Q: The target is imidazole glycerol phosphate synthase from Candidatus Nasuia deltocephalinicola: MINVGIVDFGFGNLKSIIQILKKIKIDLNIYLINENFKNFKKIDKLIIPGQGFNYKWIFNFFKNNFHKFINLIINKTILGICVGKQVFFNKSEEFDSESLFLFKGNIKKFINNYFKNKIPNIGWKKVFFINNHFLLNNLNNSNNFYFSHSYYLIPFENNYTFGLTKNRICFSSIYIKNNIFLLQFHPEKSFKQGFLIFNNFFNWKI

The starting nanobody, numbered sequentially along its chain, is: QVQLQESGGGLVQAGGSLRLSCAASGSLASDTAMGWYRQAPGKQREFVAISVADLTNYAGSVKGRFTISRDNAKNTVYLQMNSLEPEDTAVYYCNVRNRNRQYWGQGTQVTVSA

Folding the sequences together gives this model.
Amino acid sequence: MINVGIVDFGFGNLKSIIQILKKIKIDLNIYLINENFKNFKKIDKLIIPGQGFNYKWIFNFFKNNFHKFINLIINKTILGICVGKQVFFNKSEEFDSESLFLFKGNIKKFINNYFKNKIPNIGWKKVFFINNHFLLNNLNNSNNFYFSHSYYLIPFENNYTFGLTKNRICFSSIYIKNNIFLLQFHPEKSFKQGFLIFNNFFNWKI
Amino acid sequence: QVQLQESGGGLVQAGGSLRLSCAASGSLASDTAMGWYRQAPGKQREFVAISVADLTNYAGSVKGRFTISRDNAKNTVYLQMNSLEPEDTAVYYCNVRNRNRQYWGQGTQVTVSA
């Protein structure tokens, strides 16, 4: 029995994540975590979802509630998705605001030019796995995942990049450090390979 | 079945250069990752550089000094190591990730003297 928290920003459509979690053969208790949630010690694994249009709201949520989540962030297994990945890094071009400052790196915007690279990066793109991790078990050298983002990660510590993706430029699409797993794509929208990522996440033990 | 043959290690003075090569035998997929790890005495094996398709990634400690390249016709990956420092002294291992399997070379010693 795994107690999983999904951070609920008070408006998002969390249904895609919940539907995937219901298909996992591990017994899961699903908790929606907002600023009123009291039972943080019972949470085993945390999912931080994100949507581009909610970017400022998501940052403010973590800024205002940081002291409530610090023990979860430091000591529990965490999956950050899209904007939920980006909040972990110390700089963002999207907002002139501070993030969680847990990791060093730049969150930068794709540059629009008259060549074919559109902003935002939307659709199925290939992720090349460059390091082994339990999270990536039963997946090929590369897999297609669904992306929808205008900003990308250039980390200072490239040792923790486990996946690379190209949209005119090469960026870190999978960043894993210790207990924190950060994905730029949406595994909840990525069918079979997305399901495998979730399944591996819940079977992973520190 | 992938077999790896590494070459190019040795002793070099600080500030010098070496080029490592690793030739892979067998059939490789187009998305095969080929790269380098290293292990200094008493330390854990650490990532150095990787090449997959037309993408590259480097450890921060070697970025700007080391360059990875490939010759796909020869199934060979190279590591050009410039501006070598004593801290680069290690056994360097070729790594190939083909399909869902990893393959490791025997390792080649690189020693950088002050």

A: Every structure and effect here comes from comparing computed models, and none is measured.

Q: Does N98->R, in the binder's CDR3, make it a weaker binder?

A: Yes, far weaker by prediction. N98 only grazes target N141, yet with arginine the binder has no reliable placement. A long, charged side chain may disturb the loop, but that faint contact does not explain the loss.

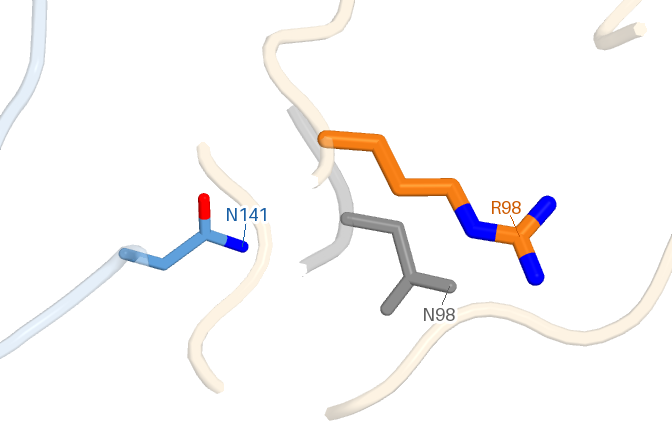
N98->R beside target N141, with the old side chain gray, the new one orange and the target blue. Only one of the repeated predictions is pictured each time, with dashes for its possible hydrogen bonds; some don't hold up in repeat predictions, and the text doesn't count them.

Q: Does T32->P + I50->F weaken or strengthen the grip?

A: It greatly weakens the predicted grip. In the starting binder, T32 in CDR1 brushes target N141, and I50 in CDR2 rests on target I130. The mutant finds no convincing position. Proline could distort CDR1 or phenylalanine could crowd I130, but their effects cannot be separated.

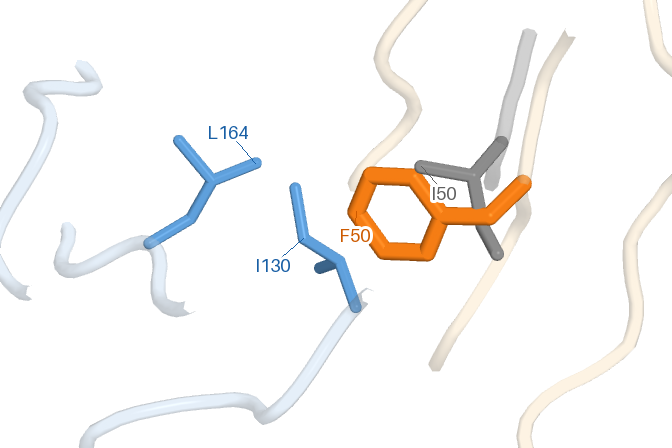
I50->F with target I130 and L164.

Q: What is the verdict on D31->S + T56->I: tighter, looser or the same?

A: Much looser in the model, with no dependable bound arrangement. Binder D31 in CDR1 lies against target F128, N141 and S142, hydrogen bonding to S142, while T56 in CDR2 hardly reaches target C170. Losing the aspartate's contacts is a plausible cause, though neither mutation is tested alone.

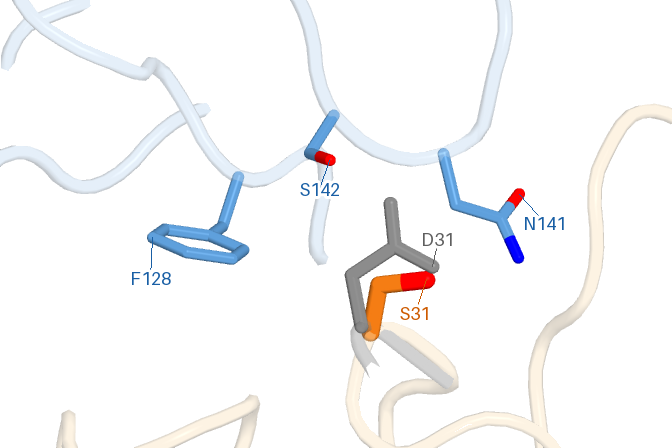
D31->S with target F128, N141 and S142.

Q: Is L55->I, in CDR2, an improvement?

A: Yes, a predicted improvement, and this becomes the best design so far. Leucine touches target F128, L164, K166 and C170, and isoleucine keeps all but L164. Elsewhere, binder R45 gains a backbone hydrogen bond to target N159, while binder Y58 loses its own to target N158. Branching nearer the backbone may seat the binder differently on this largely nonpolar patch.

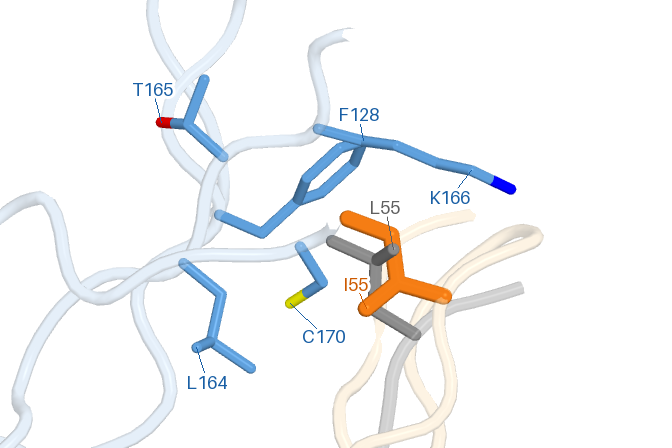
L55->I with target F128, L164, T165, K166 and C170.

Q: Does adding N57->D + R97->Y make that design a weaker binder?

A: No, it is predicted to be stronger, and both mutations carry forward. In CDR2, N57 leans on target C170, whereas aspartate only skims N158, L164 and C170. In CDR3, R97 lies along target F129, I130 and N131, hydrogen bonding to the backbone of F129 and N131 and to N132 and N141. Tyrosine sits against all of these and makes a backbone hydrogen bond to N141.

Hydrogen bonds from binder D31 to target N141 and from binder Q102 to the target's I130 backbone disappear. Uncharged packing may suit this spot better than arginine's polar network, but D57 could also contribute.

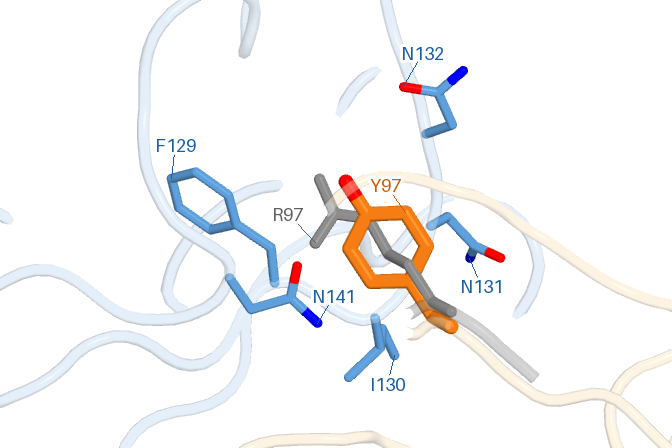
R97->Y with target F129, I130, N131, N132 and N141.

Q: Does A33->V, in CDR1, strengthen or weaken the hold?

A: It sharply weakens the computed hold. Alanine's methyl group sits against target I130, and the valine mutant cannot be placed with confidence. There is probably little spare room here.

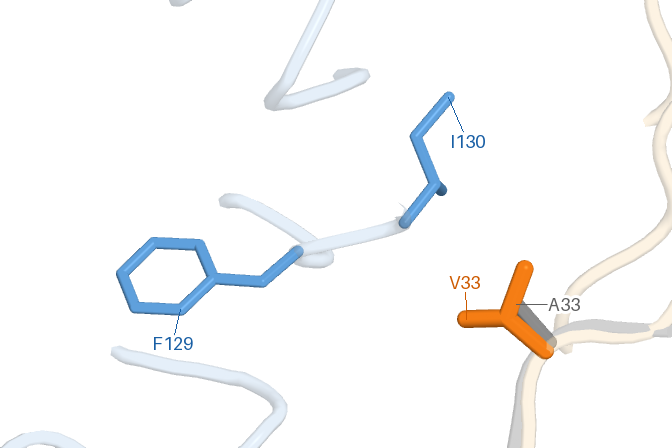
A33->V overlaid on the earlier design's pose, with target F129 and I130.

Q: Tighter, looser or the same for Q102->L, in CDR3?

A: Far looser, as modelled. Glutamine hydrogen bonds to target N131 and the backbone of N132. Leucine's side chain can do neither, which may be why no clear binding position emerges.

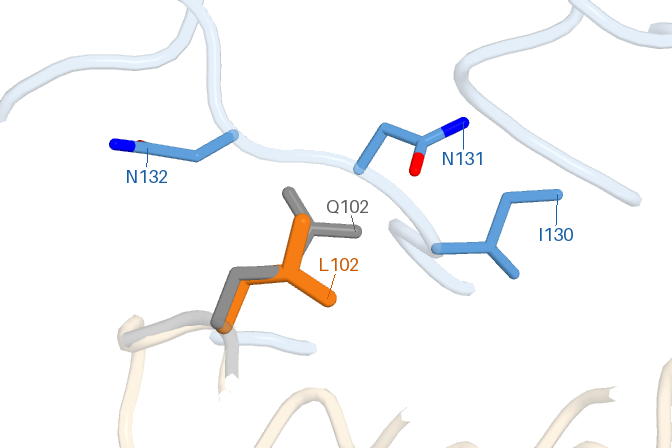
Q102->L overlaid on the earlier design's pose, with target I130, N131 and N132.

Q: Does A33->L improve binding?

A: No, it is a large predicted regression, with no trustworthy placement. Leucine is nonpolar like alanine but reaches much farther, probably too far for the space beside target I130.

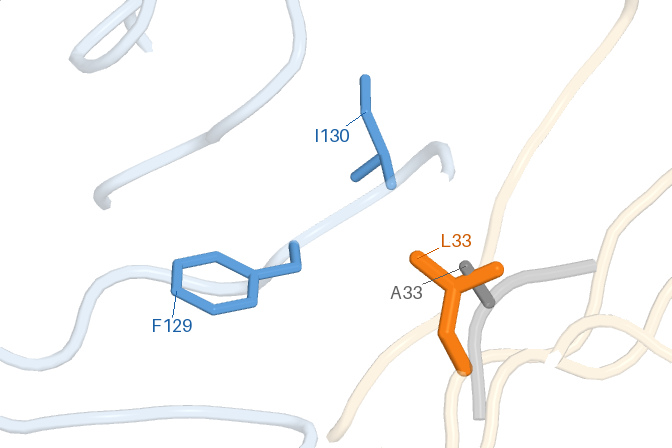
A33->L with target F129 and I130.

Q: Is the binder weaker with A33->I?

A: Yes, it is expected to be much weaker, and its position is again uncertain. Valine, leucine and isoleucine all fare badly, suggesting that the contact with target I130 depends on a small side chain. A33 stays.

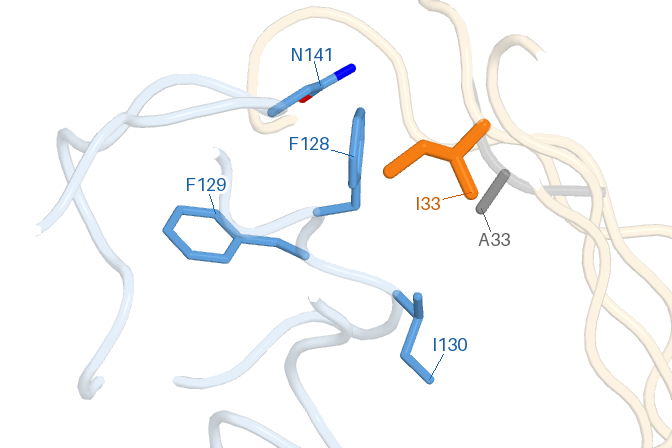
A33->I with target F128, F129, I130 and N141.

Q: What does Y58->K, in CDR2, do to the grip?

A: It weakens the predicted grip. Tyrosine lightly touches target N158, and lysine makes no lasting contact, although binder Q102 gains packing against target N131. These small shifts do not clearly account for the decline.

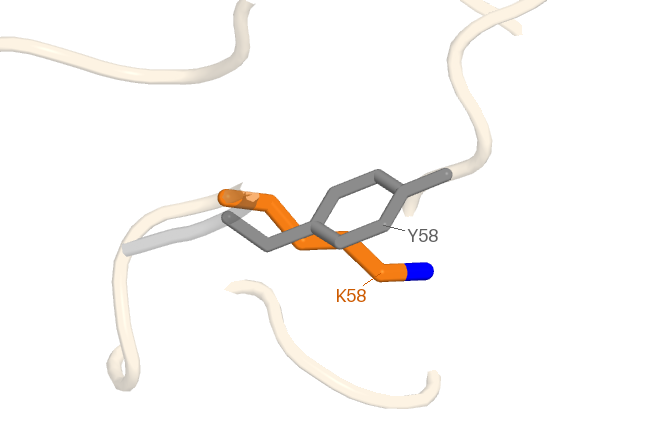
Y58->K, with no target residue near enough to draw.

Q: What is the verdict on D54->L, also in CDR2?

A: Much looser by prediction, without a credible docked arrangement. D54 forms a salt bridge with target K166 in the starting design, but only just reaches it in the best design so far. Its charge may still help, or it may support the loop's shape; the contact alone does not settle this.

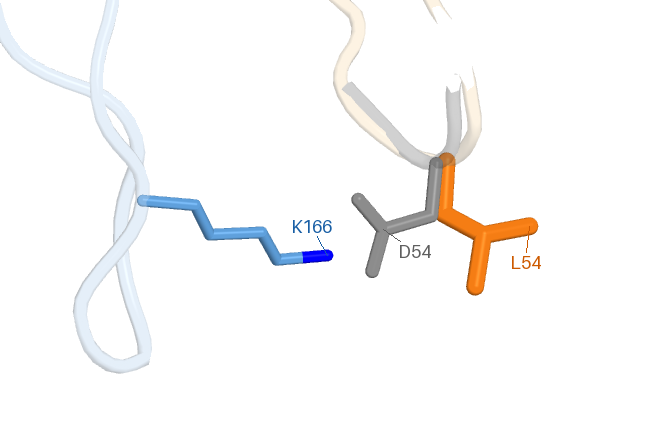
D54->L overlaid on the earlier design's pose, with target K166.

Q: Does Y97->V represent an improvement?

A: Yes, modelled binding improves, making this the best design so far. Tyrosine spans target F129 through N132 and N141, while valine rests only on I130 and N131, giving up the backbone hydrogen bond to N141. Binder T32 and N98 now hydrogen bond to target N141, and binder N100 settles against target N132.

In exchange, binder D31 loses its hydrogen bond to the target's S142 backbone, and N100 loses those to the target's L139 backbone and N141. A compact nonpolar residue may cover I130 while letting its neighbours rearrange favorably.

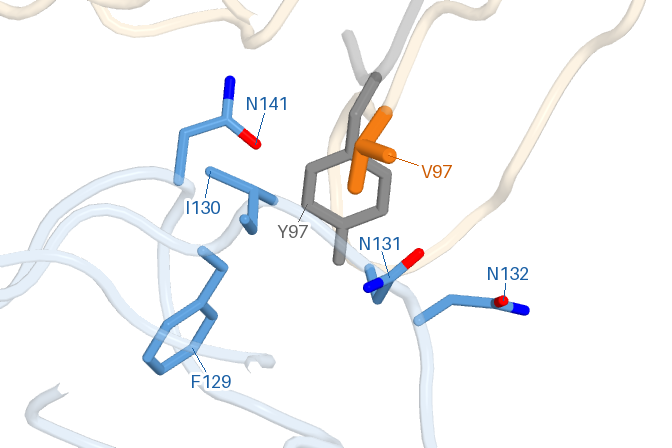
Y97->V with target F129, I130, N131, N132 and N141.

Q: Does A53->W, in CDR2, make this design weaker?

A: Yes, far weaker in the prediction. Alanine lies against target F128, and with tryptophan no reliable complex appears. The bulky indole probably cannot fit so close to that ring.

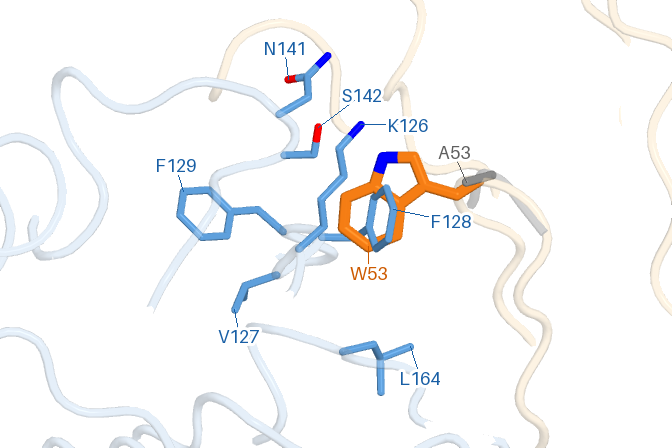
A53->W with target residues including F128, N141, S142 and L164.

Q: Does I55->F weaken or strengthen the grip?

A: It weakens the computed grip, so I55 stays. Isoleucine now contacts target F128, L164, T165, K166 and C170, and phenylalanine keeps all but T165. Since isoleucine also outdoes leucine, shape seems to matter more here than hydrophobic bulk.

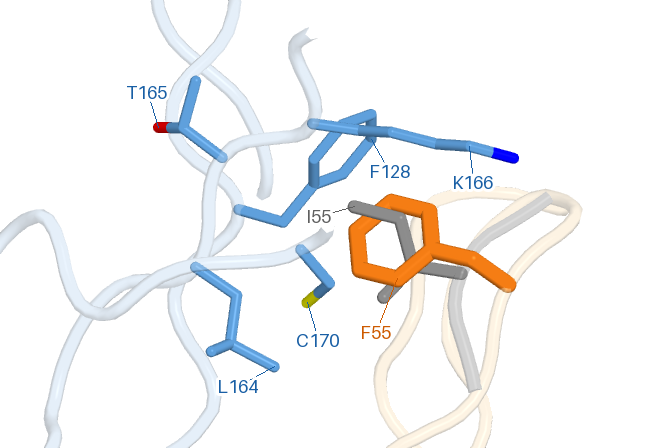
I55->F with target F128, L164, T165, K166 and C170.

Q: Is A59->F + N95->H tighter, looser or the same?

A: Looser, the model predicts. In CDR2, A59 grazes target N158, while phenylalanine grazes F156 and E157. In CDR3, N95 brushes target I130, and histidine brushes N131 as well. The contact changes at binder D31, T32, N98 and N100 that accompany V97 are reversed. That may explain the loss, but neither mutation can be singled out.

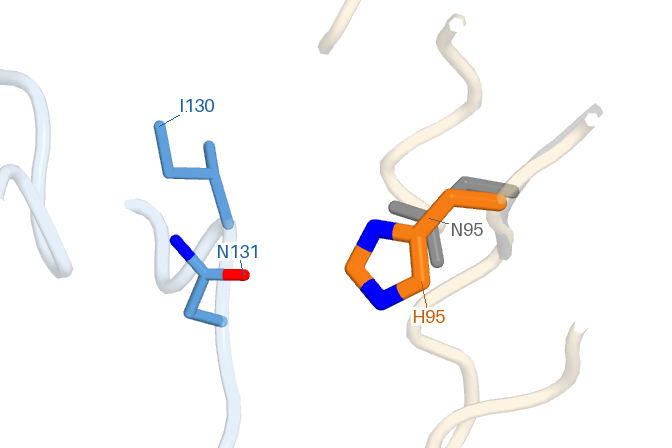
N95->H with target I130 and N131.

Q: Which design is best overall?

A: The one carrying L55->I + N57->D + R97->V. It is predicted to bind far better than the start, with a confidently modelled interface: QVQLQESGGGLVQAGGSLRLSCAASGSLASDTAMGWYRQAPGKQREFVAISVADITDYAGSVKGRFTISRDNAKNTVYLQMNSLEPEDTAVYYCNVVNRNRQYWGQGTQVTVSA

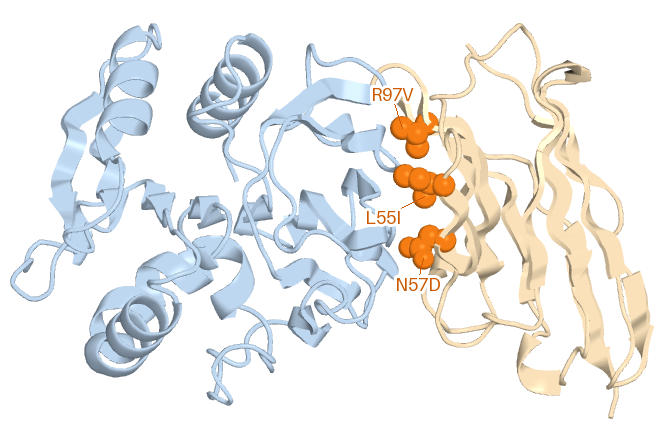
The final complex, with the target pale blue, the binder pale orange and side chains that differ from the start as orange spheres.

Q: What does this target want from a binder?

A: The predictions favor compact nonpolar side chains around target F128 and I130. Binder V52, A53 and I55 meet F128, with I55 extending to target L164 through K166 and C170, while binder A33, I50 and V97 meet I130.

Around that core, they favor polar partners: binder D31 for target S142, binder T32 and N98 for target N141, binder Y37 and Q102 for target N131, and binder N100 for target H133 and N137. Backbone hydrogen bonds link binder R45 and F47 to target N159, and binder R99 to target N141.

In the binder, the predictions argue against enlarging A33 or A53, placing phenylalanine at 55, or removing the amide of Q102. They also favor keeping D54, Y58 and N98, since even a residue with little contact can be costly to replace.